Side-chain edits to a minibinder against a Rhizophagus HMG box protein

The starting design was a helical minibinder of 78 residues, modelled against an HMG box domain-containing protein from Rhizophagus. Its first helix lay against a helical surface of the target, while its fifth helix and short tail reached a neighbouring loop. Nothing was measured experimentally: all structures and binding outcomes were computed predictions.

Target sequence: MSEIENLATSLINMIDRKNIFPPLFNNPESYISPVGPRTKKPPNSFLICRINVHNEAKRKGIYSMRVISKAASILWKQASSEEKAVYKKLSERVFEIYSTKKSE

Starting binder sequence: SEEEEDLEDLALAFDEALERLGLSEAYVKANATEKEKKAVIKEMVKILSKSKNAKFRKSPKVARKAAIKFLKQISEEQ

Backbone model:
């Protein structure tokens, strides 16, 4: 746990926070599953944030999901309400696309 | 919020479960069998039984239900 926390802190220092808040991947189409939606709820904003942290970590050669998820948790807890709201809006846009396609 | 904290704890448990089982997230999202998915859920419940999150620690039933929902959510995200 403390080793993972130390590695997560190092990852946070290596990635560019400006690519997370706001998300570099801000197109809701980037989050659409090819097989369509499995739930009746918007995708969770934290999980979208985790995807963005994962992508930044890959660019830096870091592939440990334990480290990536811990880093995402730390960043999310530090994020302002305005920073989180961007992800909430993105989540709603993704859900809106799924809902339109499902009702067709 | 409590829902966000739950998901953070679930994501950490999921990643630990995959490490213990030698599975990747990409494999679980795209190709895991129902048996493999059940094994991930079972392992997540074991991990959550020691979680700082009391609702998961005190109720394996609540933890299992949350783990099942988590796997559905993660499978819908690319």
């Amino acid at each position: 746990m403390s080793e993972i926390e130390n590695l997560a802190t190092s990852l946070i220092n290596m990635i560019d926070r400006k690519n997370i808040f706001p998300p570099l991947f801000n197109n809701p189409e980037s989050y659409i599953s090819p097989v369509g939606p499995r739930t009746k709820k918007p995708p969770n904003s934290f999980l979208i944030c985790r995807i963005n942290v994962h992508n930044e970590a890959k660019r830096k050669g870091i592939y440990s999901m334990r480290v990536i998820s811990k880093a995402a948790s730390i960043l999310w807890k530090q994020a302002s309400s305005e920073e989180k709201a961007v992800y909430k809006k993105l989540s709603e846009r993704v859900f809106e696309i799924y809902s339109t396609k499902k009702s067709e | 919020s409590e829902e966000e904290e739950d998901l953070e704890d679930l994501a950490l448990a999921f990643d630990e479960a995959l490490e213990r089982l030698g599975l990747s997230e990409a494999y679980v999202k795209a190709n895991a069998t129902e048996k493999e998915k059940k094994a991930v859920i079972k392992e997540m419940v074991k991990i959550l039984s020691k979680s700082k999150n009391a609702k998961f620690r005190k109720s394996p039933k609540v933890a299992r239900k949350a783990a099942i929902k988590f796997l559905k959510q993660i499978s819908e995200e690319q």

The binder's Asp15 and Glu25 formed salt bridges with target Arg50, and its Glu16 and Glu19 with target Arg66. Earlier in the first helix, Glu4, Leu7, Glu8 and Leu12 also met the target, as did Phe70, Glu76, Glu77 and Gln78 towards the binder's far end. Each round was compared with the reference, the best design up to that point.

In round 1, under E16R/E76P, the predicted interaction with the target was disfavoured. The variant could not be placed reliably, so its contacts were unknown. Arg16 may have repelled target Arg66, while proline may have distorted the end of the fifth helix, where Glu76 had touched target Arg38, Thr39 and Tyr98.

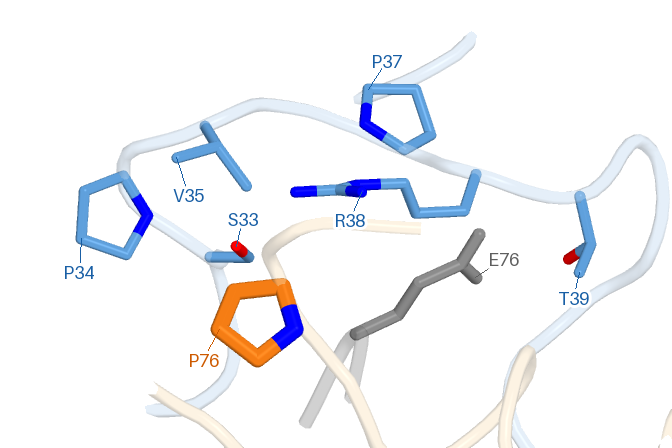
E76P overlaid on the earlier pose near target Pro37, Arg38 and Thr39, with the old side chain gray, the new one orange and target residues blue. The close-ups each come from a single predicted structure, whose polar contacts are dashed; some don't hold up in repeat predictions, and the text doesn't count them.

Once E8Y/I74W was made in round 2, the binder was predicted to grip more loosely than the reference. No dependable pose emerged. Tyrosine could not keep the salt bridge from Glu8 to target Lys77, and tryptophan added bulk where Ile74 had grazed target Leu47 and Arg50. Either change could have been responsible.

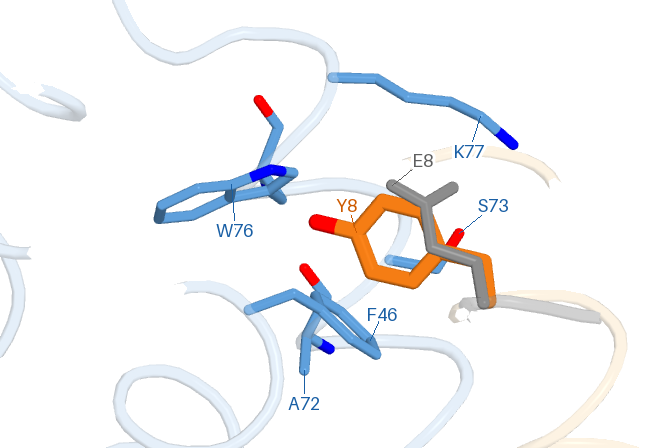
E8Y overlaid on the earlier pose, with target Phe46, Ser73, Trp76 and Lys77.

Round 3 concerned A11Y/E16K, and computed binding worsened. Again the model settled on no clear placement. Binder Ala11 had lain just within reach of target Phe46, Arg50 and Ser69, perhaps with too little room for tyrosine, and Lys16 reversed a charge facing target Arg66. The starting design remained the reference.

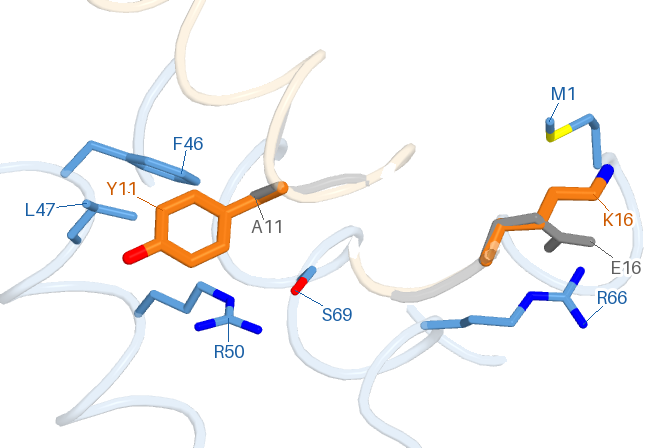
A11Y/E16K overlaid on the earlier pose, with target Phe46, Arg50, Arg66 and Ser69.

In round 4, the predicted affinity of the E77L variant came out far ahead. In the binder's tail, Glu77 had rested against target Pro43 and Ile51; leucine kept both and added Tyr31 and Leu47. This largely nonpolar patch probably suited a hydrocarbon side chain much better than a carboxylate, which is costly to remove from water. Nearby, binder Ser75 met target Pro37, and Glu76 and Gln78 gained backbone hydrogen bonds to target Ser33 and Tyr31, respectively. E77L was carried forward.

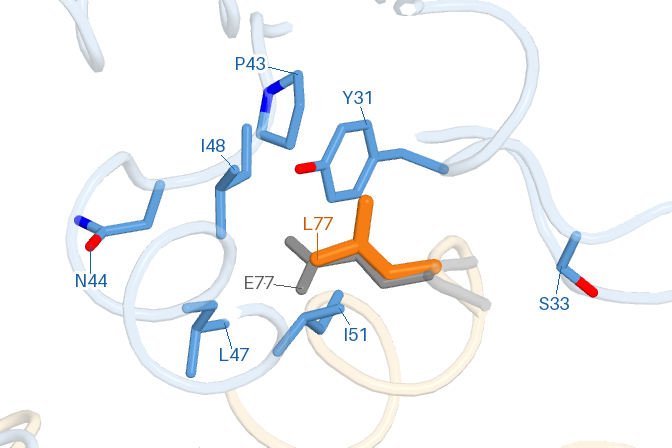
E77L among target Tyr31, Pro43, Leu47 and Ile51.

With E4D/L12E included in round 5, the binder tracked the reference closely in predicted binding. The shorter Asp4 kept its hold on target Trp76 but exchanged a salt bridge to Lys84 for a hydrogen bond to Asn44. Binder position 12 traded packing against target Ser69 and Lys70 for a salt bridge to that lysine. These exchanges may have balanced, and neither edit was kept.

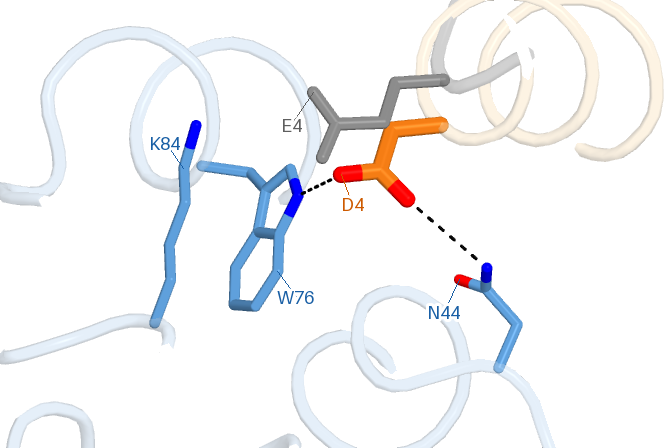
E4D beside target Asn44, Trp76 and Lys84.

Under F14M/E16R, in round 6, the modelled interaction was disfavoured. Binder Met14, like the phenylalanine before it, only brushed target Arg50. Arg16 lay against target Arg66, which Glu16 had touched lightly in this reference. Repulsion between the two arginines plausibly outweighed a new contact from binder Ile74 to target Leu47, although the edits were not separated.

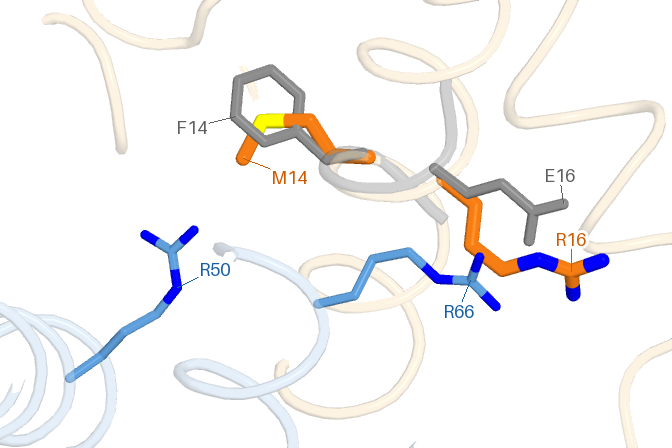
F14M/E16R with target Arg50 and Arg66.

Once E25L was made in round 7, the predicted grip was far looser. Glu25, in the binder's second helix, had formed a salt bridge with target Arg50, whereas leucine leaned on target Met65. Binder Leu77 also lost contact with target Tyr31, though binder Gln73 and Glu76 gained contacts. The added packing apparently could not replace the charge pair.

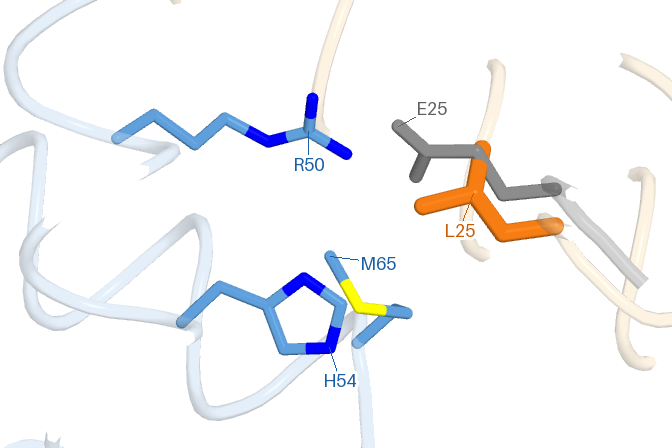
E25L near target Arg50, His54 and Met65.

For F70R/E76G, the subject of round 8, computed binding worsened greatly. The variant had no trustworthy pose. Arginine put a charge where binder Phe70 had covered target Leu47, while glycine removed a side chain that had hydrogen-bonded to target Thr39 and may have loosened the fifth helix. The loss could not be assigned to either alone.

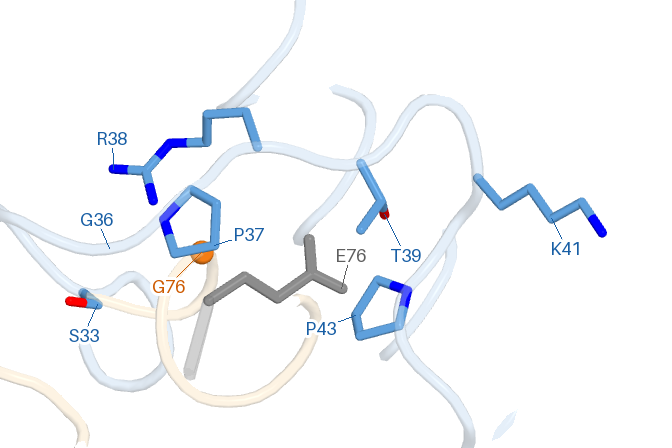
E76G overlaid on the earlier pose, with target Ser33, Thr39 and Pro43.

In round 9, the predicted affinity of E8S/K69E came out even with the reference. Binder Ser8 kept the hydrogen bond to target Ser73 but lost the packing there and the salt bridge to Lys77. Binder Glu69 removed a like-charge pairing with target Lys41 while scarcely touching it, and Ser75 and Glu76 gained contacts with target Ser33 and Tyr98, respectively. Gains may have offset losses, and the reference stood.

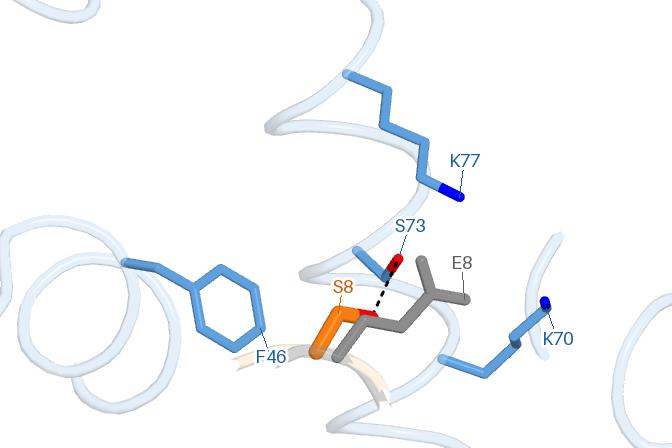
E8S with target Phe46, Lys70, Ser73 and Lys77.

With E4D/S75L present in round 10, the binder was expected to bind much like the reference. Asp4 retained only its hydrogen bond to target Trp76. Binder Leu75 lay against target Pro37, as serine had, and added a backbone hydrogen bond to target Ser33, but binder Leu77 slipped off target Leu47. Neither edit was retained.

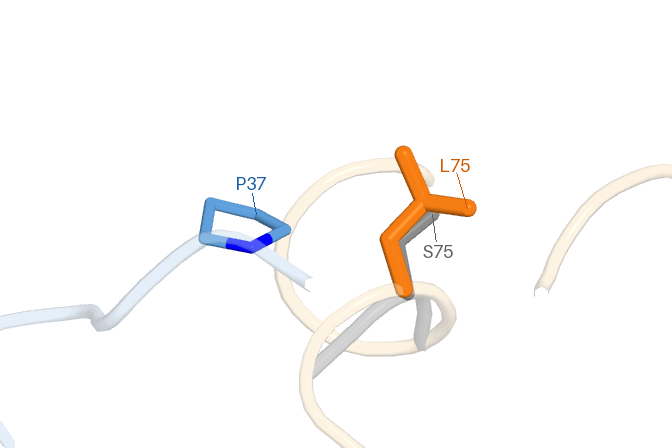
S75L beside target Pro37.

Under E4D/E8I, in round 11, the predicted interaction was favoured. Binder Ile8 gave up the polar bonds to target Ser73 and Lys77 and packed against Phe46 and Ser73. Binder Asp4 hydrogen-bonded to target Asn44 and Trp76, and binder Leu7 and Ile74 both reached target Leu47. Since E4D had appeared in two neutral pairs, nonpolar packing by Ile8 was the likelier cause, though it was never tested alone. Both edits entered the reference.

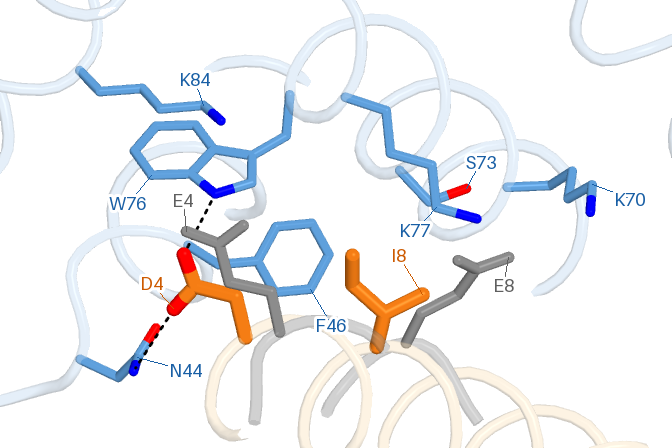
E4D/E8I with target Asn44, Phe46, Ser73, Trp76 and Lys77.

Once E76L/L77V was made in round 12, the modelled grip was about as tight as before. Binder Leu76 lost the hydrogen bonds to target Ser33 and Thr39 but spread across Pro37, Thr39, Pro43 and Tyr98, and binder Gln73 gained bonds to the target backbone. The smaller Val77 no longer reached target Tyr31 or Leu47. Better packing at one position may have paid for poorer packing at the next, and the pair was set aside.

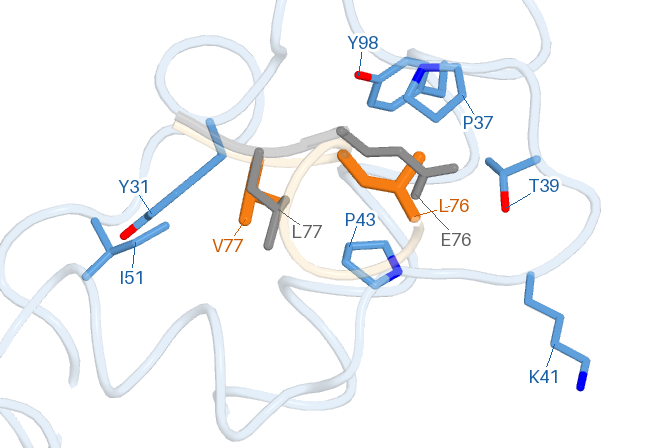
E76L/L77V among target Tyr31, Thr39, Pro43, Ile51 and Tyr98.

Round 13 concerned L77W, and computed binding held steady. Tryptophan kept target Pro43 but left leucine's other partners for a surface that included target Ile32, Val94, Phe95 and Tyr98. Binder Glu76 and Gln78 lost hydrogen bonds to the target backbone, which perhaps cancelled any benefit from the larger ring. Leu77 stayed.

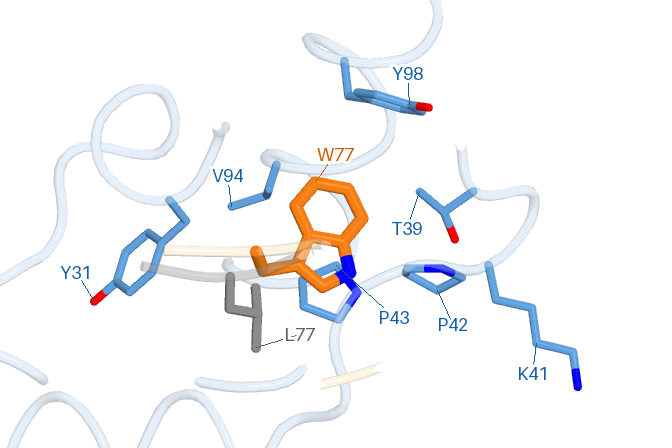
L77W with target Tyr31, Pro42, Pro43, Val94 and Tyr98.

In round 14, the predicted affinity of the F14Q variant came out level. Either side chain made only glancing contact with target Arg50, suggesting that this position contributed little directly. A few contacts lapsed elsewhere, including that of binder Leu7 with target Leu47, without evident cost. The reference was unchanged.

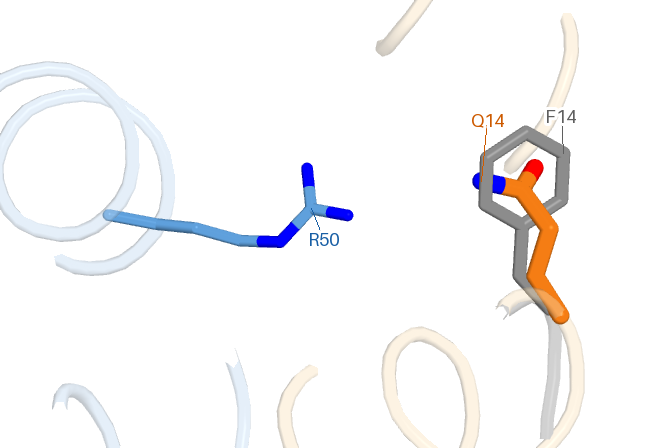
F14Q beside target Arg50.

With L7T/E76M included in round 15, the binder was predicted to outbind the reference. Thr7 kept target Asn44 and Leu47 but lost Phe46. Binder Met76 preserved the backbone bond to target Ser33 and, while giving up hydrogen bonds to Thr39, packed against Thr39, Pro43 and Tyr98. Binder Gln73 also engaged target Pro43, Asn44 and Leu47. A flexible nonpolar chain plausibly suited the proline and tyrosine rings, although Thr7 may have contributed too. Both edits were carried forward.

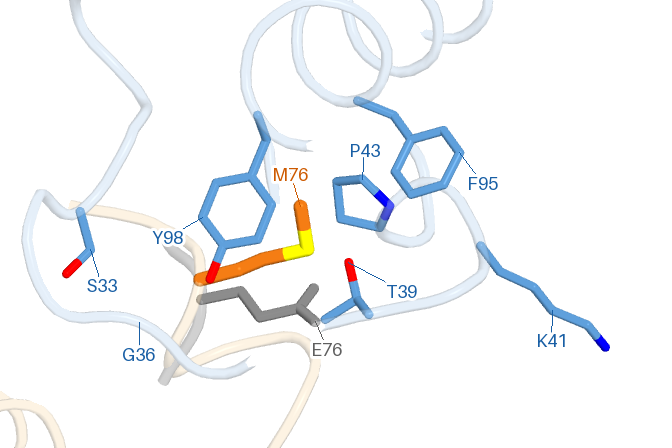
E76M among target Ser33, Thr39, Pro43 and Tyr98.

Under D15K, in round 16, the predicted interaction was strongly disfavoured. Asp15, in the binder's first helix, had formed a salt bridge with target Arg50, hydrogen-bonded to Ser69 and rested against Met65 and Arg66. The variant could not be positioned with confidence, but lysine would presumably have replaced attraction with repulsion beside both arginines. The edit was rejected.

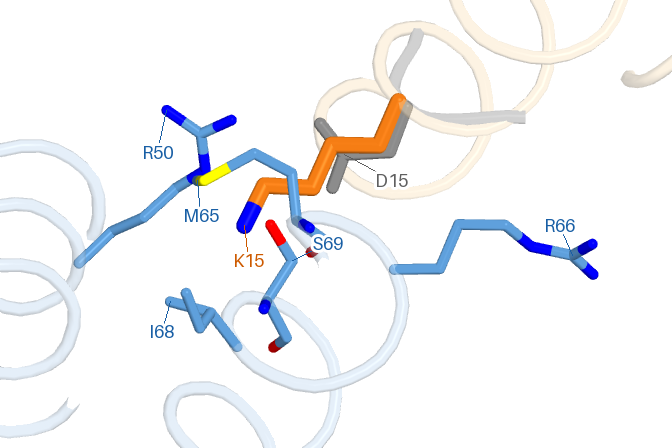
D15K overlaid on the earlier pose, with target Arg50, Met65, Arg66 and Ser69.

The best design overall was that of round 15, carrying E4D/L7T/E8I/E76M/E77L. Its predicted binding was far better than that of the start, and its interface was modelled with confidence.

Final binder sequence: SEEDEDTIDLALAFDEALERLGLSEAYVKANATEKEKKAVIKEMVKILSKSKNAKFRKSPKVARKAAIKFLKQISMLQ

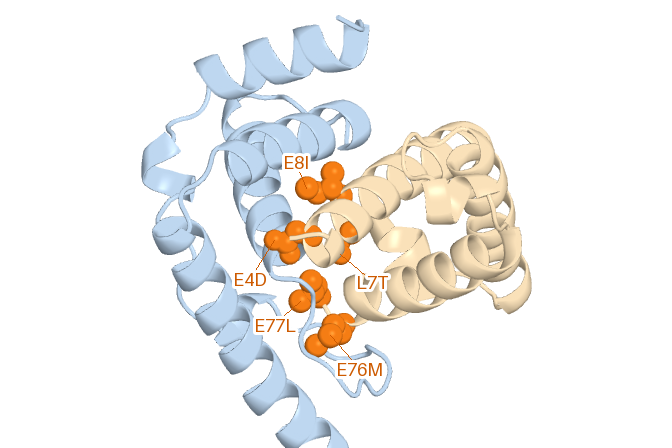
The whole final complex, with the target pale blue, the binder pale orange and side chains that differ from the start as orange spheres.

Taken together, the predictions favoured acidic side chains facing target Arg50 and Arg66. Binder Asp15 and Glu25 had the clearest support, since lysine at the former and leucine at the latter were each very costly alone. Binder Glu16 and Glu19 completed this group, and every variant with a positive charge at position 16 fared worse, though always alongside another edit.

Elsewhere, the predictions favoured nonpolar packing. The clearest case was leucine at binder position 77, against target Tyr31, Pro43, Leu47 and Ile51; tryptophan did about as well through different contacts. Paired edits also supported methionine at 76, against target Pro43 and Tyr98, and isoleucine at 8, against target Phe46. Binder position 4 accepted either acid as a hydrogen-bond partner for target Trp76, and position 14 tolerated glutamine. Less certainly, because each came paired, the predictions argued against proline or glycine at binder position 76, arginine at 70, and large aromatic rings at 8, 11 or 74.